# An antibody against a 2-oxoglutarate dehydrogenase E2 component

A phenylalanine closes the target chain, its aromatic ring right beside the C-terminus. The target comes from the E2 component (dihydrolipoamide succinyltransferase) of a Nitrobacteraceae 2-oxoglutarate dehydrogenase, and the binder is an antibody Fv. All structures and binding effects here are computed, not measured.

Target: MITQIHVPTISNAGPKLSVGRWFKRVGDPVTVQEPLVEIETDNVTHEIHAPVTGVLSQISVKAGASVECGMVLGNISLF

Starting antibody: VH: QVQLQESGAELVRPGASVKLSCKASGYTFTENVANWVKQRPGQGLEWIGNIETGNDKINYNQKFKDKATLTVDKSSNTAYIQLSSPTSEDSAVYYCTRADYSGAYWGQGTTLTVSA VL: DIQLTQSPALMSASPGEKVTMTCSASSSVGDVYWYQQKPRSSPKPWIYLTNRLVSGVPARFSGSGSGTSYSLTISSMEAEDAATYYCQQEGEDTLTFGGGTKLELK

Computed backbone of the complex, before any changes:
Amino acid sequence: MITQIHVPTISNAGPKLSVGRWFKRVGDPVTVQEPLVEIETDNVTHEIHAPVTGVLSQISVKAGASVECGMVLGNISLF
Amino acid sequence: QVQLQESGAELVRPGASVKLSCKASGYTFTENVANWVKQRPGQGLEWIGNIETGNDKINYNQKFKDKATLTVDKSSNTAYIQLSSPTSEDSAVYYCTRADYSGAYWGQGTTLTVSA
Amino acid sequence: DIQLTQSPALMSASPGEKVTMTCSASSSVGDVYWYQQKPRSSPKPWIYLTNRLVSGVPARFSGSGSGTSYSLTISSMEAEDAATYYCQQEGEDTLTFGGGTKLELK
Repeated sequence: MITQIHVPTISNAGPKLSVGRWFKRVGDPVTVQEPLVEIETDNVTHEIHAPVTGVLSQISVKAGASVECGMVLGNISLF
Repeated sequence: QVQLQESGAELVRPGASVKLSCKASGYTFTENVANWVKQRPGQGLEWIGNIETGNDKINYNQKFKDKATLTVDKSSNTAYIQLSSPTSEDSAVYYCTRADYSGAYWGQGTTLTVSA
Repeated sequence: DIQLTQSPALMSASPGEKVTMTCSASSSVGDVYWYQQKPRSSPKPWIYLTNRLVSGVPARFSGSGSGTSYSLTISSMEAEDAATYYCQQEGEDTLTFGGGTKLELK
């Protein structure tokens, strides 16, 4: 049972989105609303928070990589 | 130290509802979720479901949706599984487990026997 | 649901032999997890994320695979490796275990 982490729609972002840094590693426990990862834009840095409590089971897009709204950044395992 | 302590073995008659428990120590269920797993002899392992921390959503394997009811008592730090209308197919070992790759946070298992 | 088929269901190996067992998925999965279970004991996490050893697992174990085909390998069988091994996968709305491979010491 997993929950996916997506790039949200970010207000005032320019056309370039990239992953800033991950605050967690694969295998780390995560708590709901905990900061997981930054999305860098031309105008703002946006924190993505854990949607559920579980274990970060996959990082699909590493720091520095370009992303788009709706892309899957990783997975949280509930098992 | 983290531990998951499950209730003792149960022998029940068909149709007599049964409730199994899993008490966590060393952490709270508000910090992590407990999962329930069924193991019948020779049938392997089946995931039953869990309760998501934060939003209290209960996730069931569709196979168990009408059989199992999962609850958590946060004040006693105890998770429960209730089995409705038990039959011989429900005779199994029931495990509670916590999501964690780094260690074996599985309970010791509770053997349920549903007599003919 | 995704079905995981483990092969063989039963096998034996002498000390020092290389052991390989397989886990086949009915459709593509992201990663596979492995558990070791001995009689009268709960399953133990053994390999996670296809090829990463859980802390304390001997280096003679390895995991590999992608898509629909995964395997667990023991480079040199030890007596303590006799157990039943289960593979597992999970997705957004699926979590299934294989039927197990029982490994016996010859």

Numbering is sequential along each chain, with no antibody scheme applied.

## CDR-L3 and the target's termini

What does light-chain G91→I do? The mutant scores far below the starting design. G91 makes a backbone-to-backbone hydrogen bond with target I2, and with isoleucine the complex cannot be modelled reliably. This loop may need a backbone shape, or a close approach, that glycine alone allows.

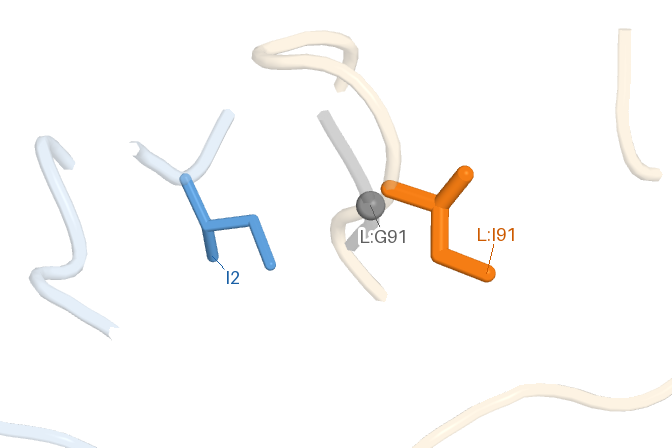
Light-chain G91→I is laid onto the earlier pose near target I2, with the old residue gray, the new orange and the target blue. The close-ups each come from a single predicted structure, whose polar contacts are dashed; a bond that most other predictions lack is treated as absent in the text.

How does its neighbor take light-chain E90→I? The substitution is predicted to be severely damaging. E90 hydrogen-bonds to the target's M1 backbone and S77, and rests against both residues and I2. Isoleucine's side chain cannot make those bonds, which may be why no dependable binding mode emerges.

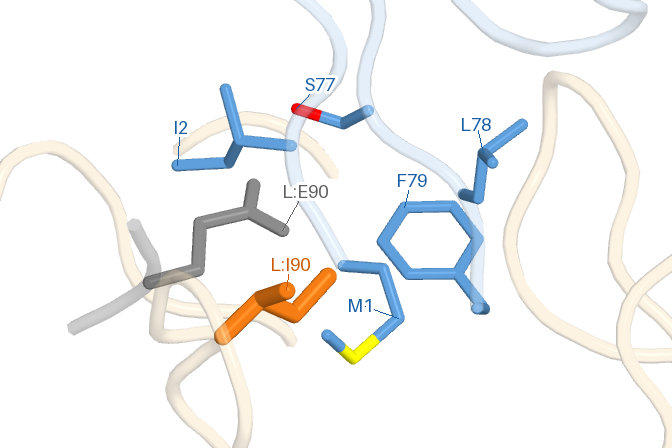
Light-chain E90→I is shown with target M1, I2, S77, L78 and F79.

## The heavy-chain loops and CDR-L3

What follows from heavy-chain N35→E, in CDR-H1? It underperforms badly in silico. N35 bonds to the backbone of target L78 and lies against F79, whereas the mutant's placement is uncertain. Glutamate cannot replace the amide as a hydrogen-bond donor and probably brings an unwelcome charge near the target's terminal carboxylate.

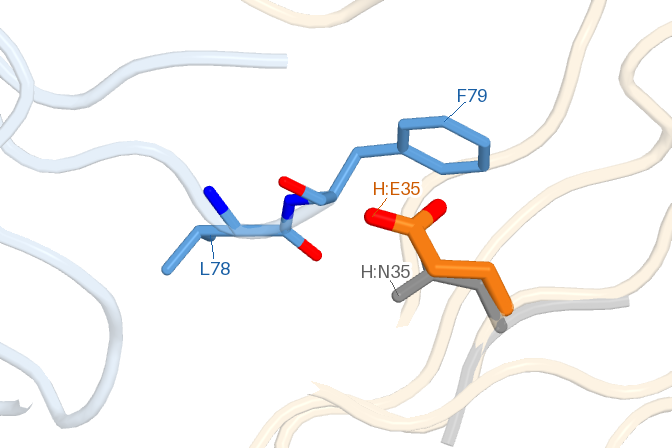
Heavy-chain N35→E is overlaid on the earlier pose beside target L78 and F79.

What about heavy-chain T53→S, in CDR-H2? The mutant scores far below the parent sequence and has no trustworthy pose. This threonine makes no lasting contact with the target, so the contacts do not explain the result.

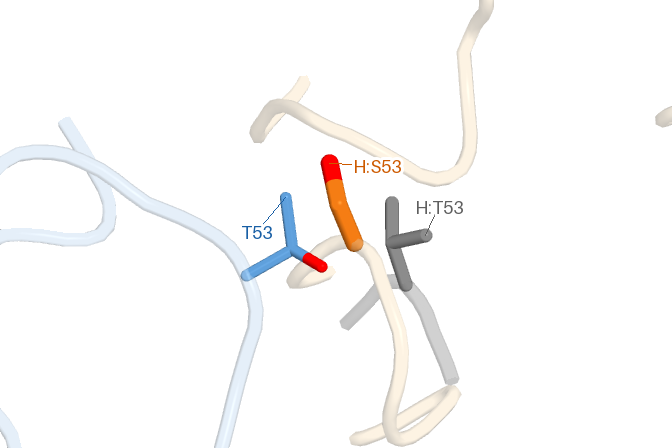
Heavy-chain T53→S is laid onto the earlier pose, with the target's own T53 drawn.

How do heavy-chain N59→W and light-chain E90→Y fare together? The pair is predicted to be highly damaging. Both original residues touch target M1, N59 from CDR-H2, and the mutant has no well-defined fit. Two large rings may crowd the N-terminus, and E90's carboxylate is lost again, but the effects cannot be separated.

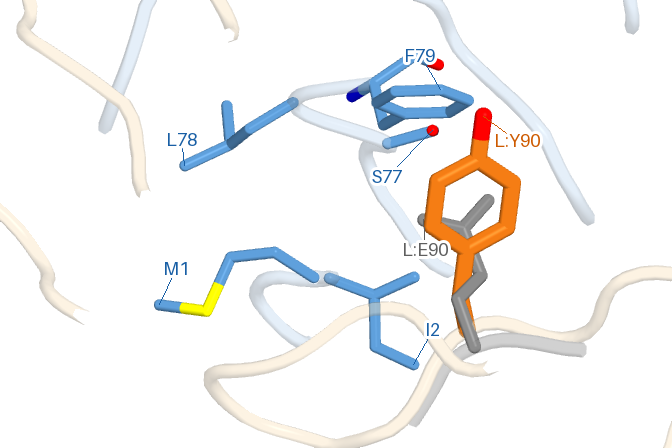
Light-chain E90→Y is overlaid on the earlier pose with target M1, I2, S77, L78 and F79.

What happens with heavy-chain N32→S and Y101→S? This mutant underperforms by a wide margin in silico. N32 in CDR-H1 only grazes target T53, while Y101 in CDR-H3 covers G27 and V55. No reliable complex is found afterward. Losing nonpolar surface at 101 is a plausible cause, though either substitution could be responsible.

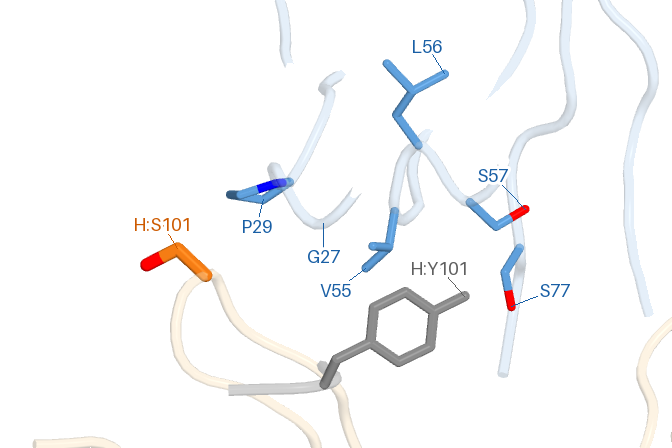
Heavy-chain Y101→S is laid onto the earlier pose among target G27, P29, V55, L56, S57 and S77.

What is the effect of light-chain G91→K? It scores far below the parent sequence, which is still the starting design. The model can no longer place the antibody with confidence, leaving the backbone bond to target I2 unconfirmed. Flexible, charged lysine does as poorly as isoleucine, suggesting that the trouble is adding a side chain at all.

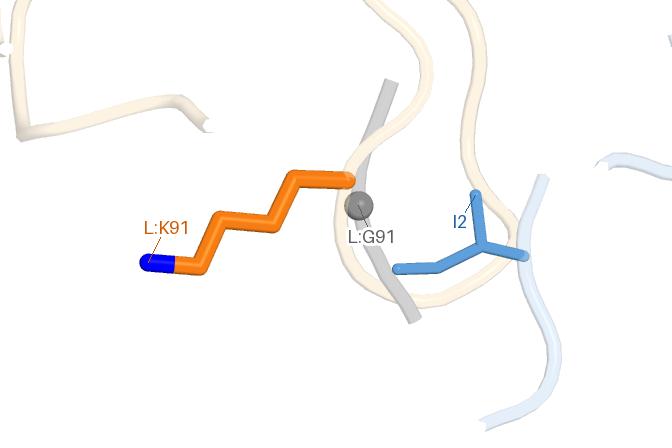
Light-chain G91→K is overlaid on the earlier pose next to target I2.

## CDR-L1 and CDR-H3

What does light-chain D31→P bring to CDR-L1? It is predicted to be advantageous, and the mutant becomes the parent sequence. Aspartate has no steady partner on the target, while proline brushes S57. Elsewhere, heavy-chain A99 gains contact with target L78, and heavy-chain A104 with F79. Proline may stiffen the loop and help seat the antibody, or removing the charge may matter.

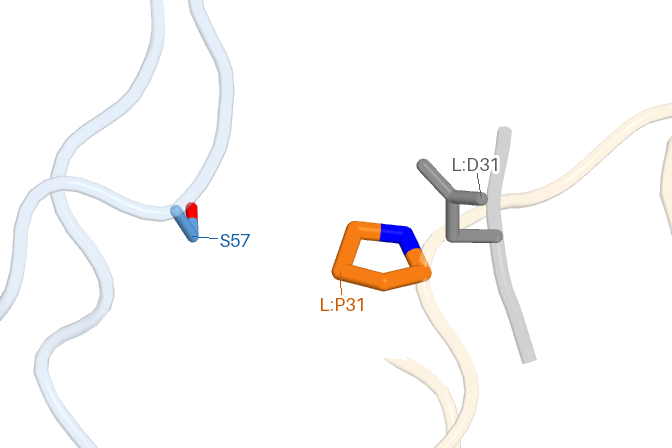
Light-chain D31→P is shown beside target S57.

How does heavy-chain A99→K, in CDR-H3, compare? It outperforms the parent sequence in silico and is carried forward. Alanine sits against target L78 and F79, whereas lysine reaches S77 with a hydrogen bond. Its positive charge may also suit the nearby C-terminus.

The surrounding contacts shift too. In the heavy chain, V33 gains a backbone-to-backbone bond with target F79, Y101 meets that residue, and N50 meets target M1. Heavy-chain N35 and V37 leave F79, and N35 gives up its bond to L78, so that bond appears dispensable in this arrangement.

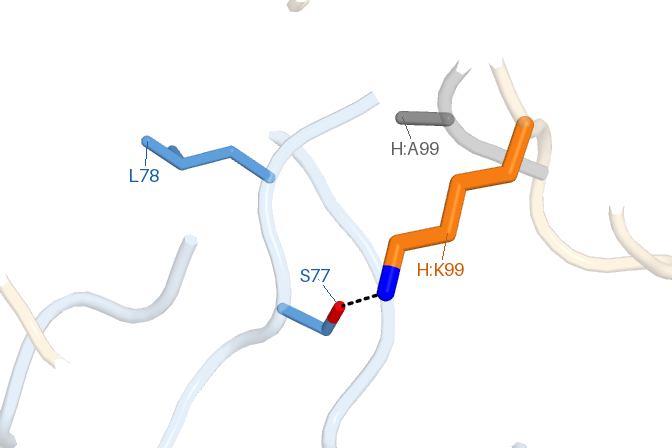
Heavy-chain A99→K is shown with target S77 and L78, the old binder laid onto the new pose.

## The light-chain loops and the target's strands

What comes of combining light-chain G30→A and G91→E? The mutant scores far below the parent sequence. G30 in CDR-L1 skims target Q58 and N75, and G91 bonds to I2, but the mutant yields no convincing pose. This fits the earlier results at 91, although a contribution from G30→A cannot be excluded.

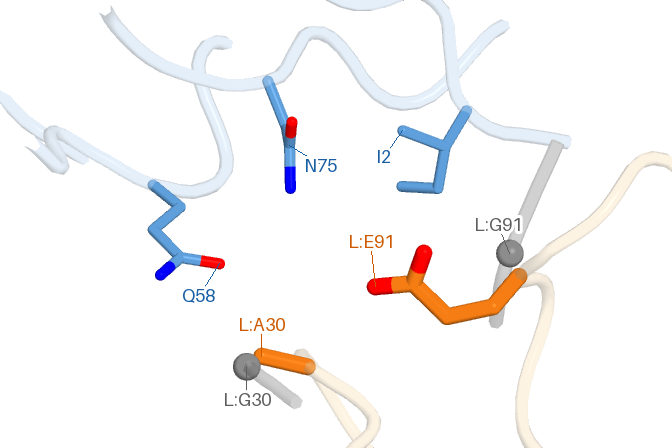
Light-chain G91→E and G30→A are shown with target I2, Q58 and N75.

And light-chain E90→V? It is predicted to be severely damaging. Valine, like isoleucine, cannot reproduce glutamate's side-chain bonding at target M1 and S77, and the docking becomes uncertain. Nonpolar packing alone seems insufficient here.

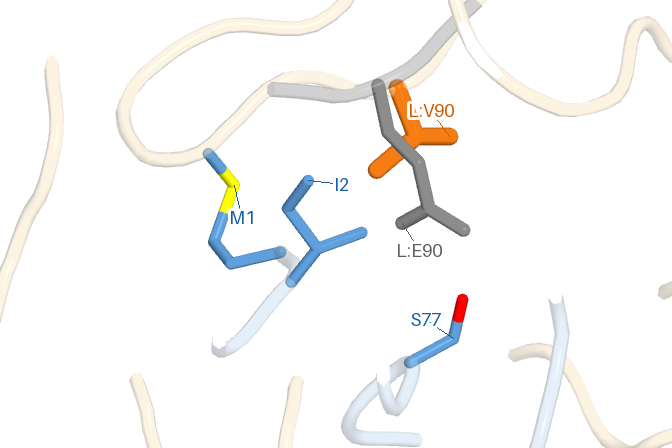
Light-chain E90→V is shown with target M1, I2 and S77.

How does CDR-L1 respond to light-chain Y33→S? The mutant underperforms the parent sequence in silico. Tyrosine lightly touches target S57 and S77, while serine keeps no regular contact, although heavy-chain N32 now meets target F79. The ring may fill space or support neighboring loops more than its faint contacts suggest.

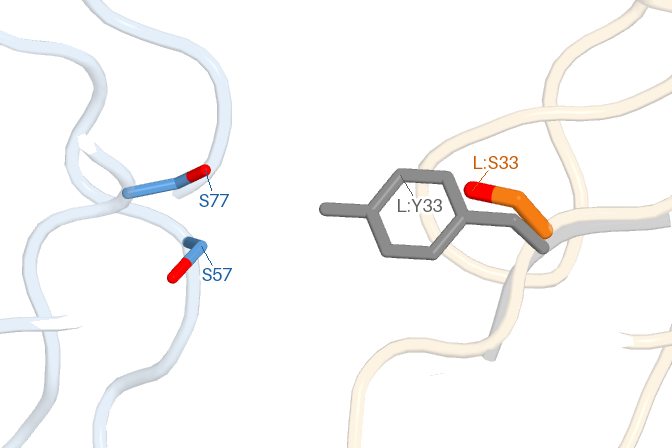
Light-chain Y33→S is shown near target S57 and S77.

What about light-chain G30→S together with Y33→Q? The pair scores below the parent sequence. S30 turns a glancing contact with target Q58 into packing and a hydrogen bond, and heavy-chain N32 again reaches target F79. Q33, however, loses tyrosine's light contacts. The missing ring is a likely cause, as with Y33→S, and the value of S30 alone remains unknown.

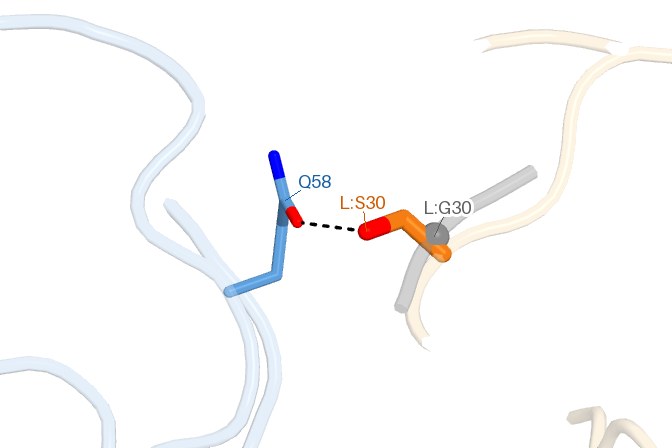
Light-chain G30→S is shown beside target Q58.

## The loops around target F79 and S57

What do heavy-chain F29→V and Y101→V do together? They are predicted to be advantageous, and both enter the parent sequence. F29 in CDR-H1 has no steady target contact, but V29 rests on target F79, now joined by heavy-chain N32. V101 keeps tyrosine's contact with F79 and gives up V55. Smaller nonpolar side chains may let the loops close around the terminal ring, though neither substitution can be credited alone.

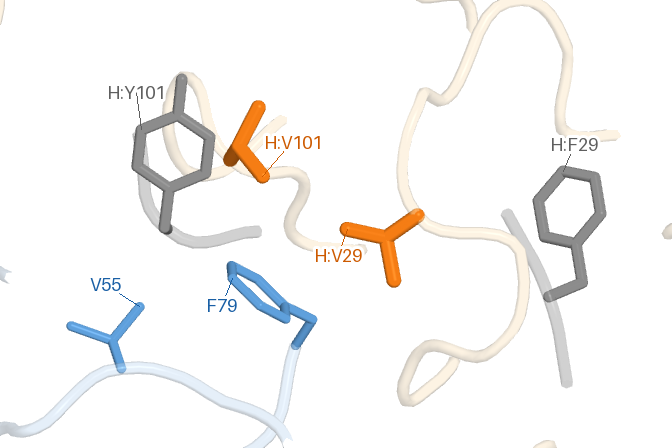
Heavy-chain Y101→V and F29→V are shown with target V55 and F79.

How does light-chain L49→M, in CDR-L2, turn out? It underperforms sharply in silico. Leucine lies against target S57, and the longer methionine also reaches V55 and F79. Heavy-chain K99, D100 and V101 gain contacts with target L78, the F79 backbone and G54, respectively. Yet heavy-chain V29 and N32 lose F79, and V33 loses its backbone bond to it. The new contacts apparently do not repay the loss of this CDR-H1 grip.

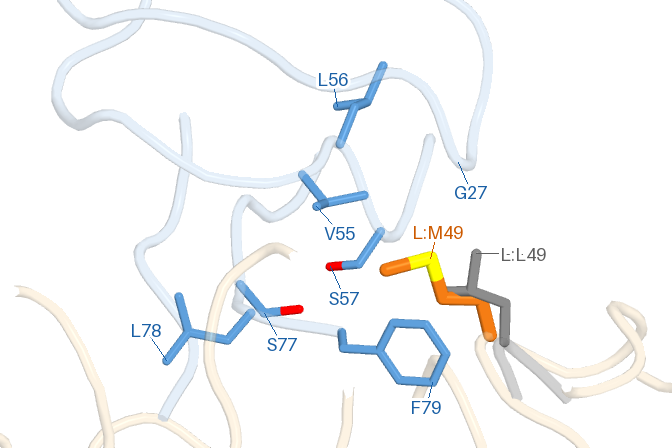
Light-chain L49→M is shown with target G27, V55, L56, S57, S77, L78 and F79.

What is the effect of heavy-chain E52→W with light-chain L49→R? The mutant scores far below the parent sequence. E52 in CDR-H2 touches target M1 and L49 touches S57, and their replacements leave the binding mode unresolved. A longer side chain at 49 may again disturb the fit, but the bulky tryptophan could equally be the cause.

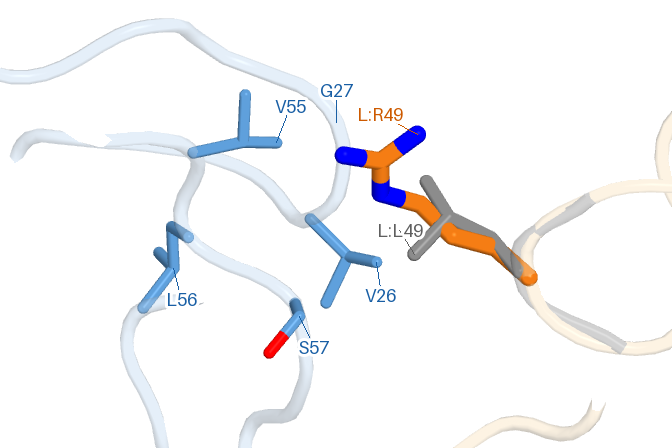
Light-chain L49→R is overlaid on the earlier pose with target V26, G27, V55, L56 and S57.

## The whole interface

The best design carries light-chain D31→P and heavy-chain A99→K, F29→V and Y101→V. It scores far above the start, with a confidently predicted interface.

Final antibody: VH: QVQLQESGAELVRPGASVKLSCKASGYTVTENVANWVKQRPGQGLEWIGNIETGNDKINYNQKFKDKATLTVDKSSNTAYIQLSSPTSEDSAVYYCTRKDVSGAYWGQGTTLTVSA VL: DIQLTQSPALMSASPGEKVTMTCSASSSVGPVYWYQQKPRSSPKPWIYLTNRLVSGVPARFSGSGSGTSYSLTISSMEAEDAATYYCQQEGEDTLTFGGGTKLELK

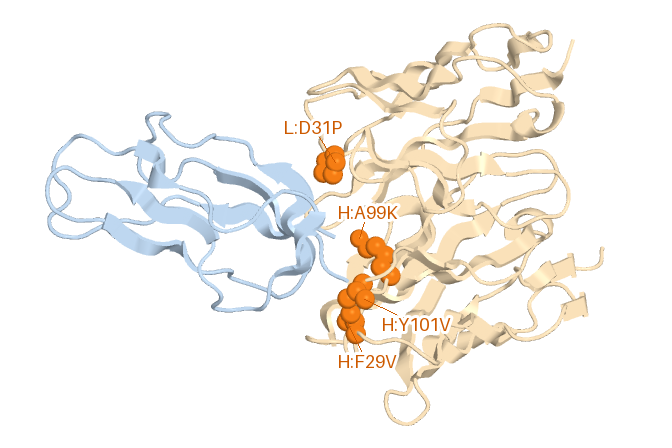
The final complex shows the target in pale blue, the antibody in pale orange and the changed side chains as orange spheres.

The predictions favor a binder that holds both ends of the target chain. Around target F79, they favor heavy-chain valines at 29 and 101, tested only together, and a backbone bond from V33. They also favor lysine at heavy-chain 99, which in the final model bonds to target S77 and the L78 backbone. At the other end, they favor light-chain glutamate at 90 for target M1 and S77, and glycine at 91 for the I2 backbone. Near target S57, light-chain proline at 31, tyrosine at 33 and leucine at 49 are preferred.

The predictions argue against any tested replacement of light-chain E90 or G91, smaller polar residues at light-chain 33, and longer ones at light-chain 49. Heavy-chain N35→E and T53→S are also disfavored in the starting design, as are added contacts that come at the expense of CDR-H1's hold on target F79.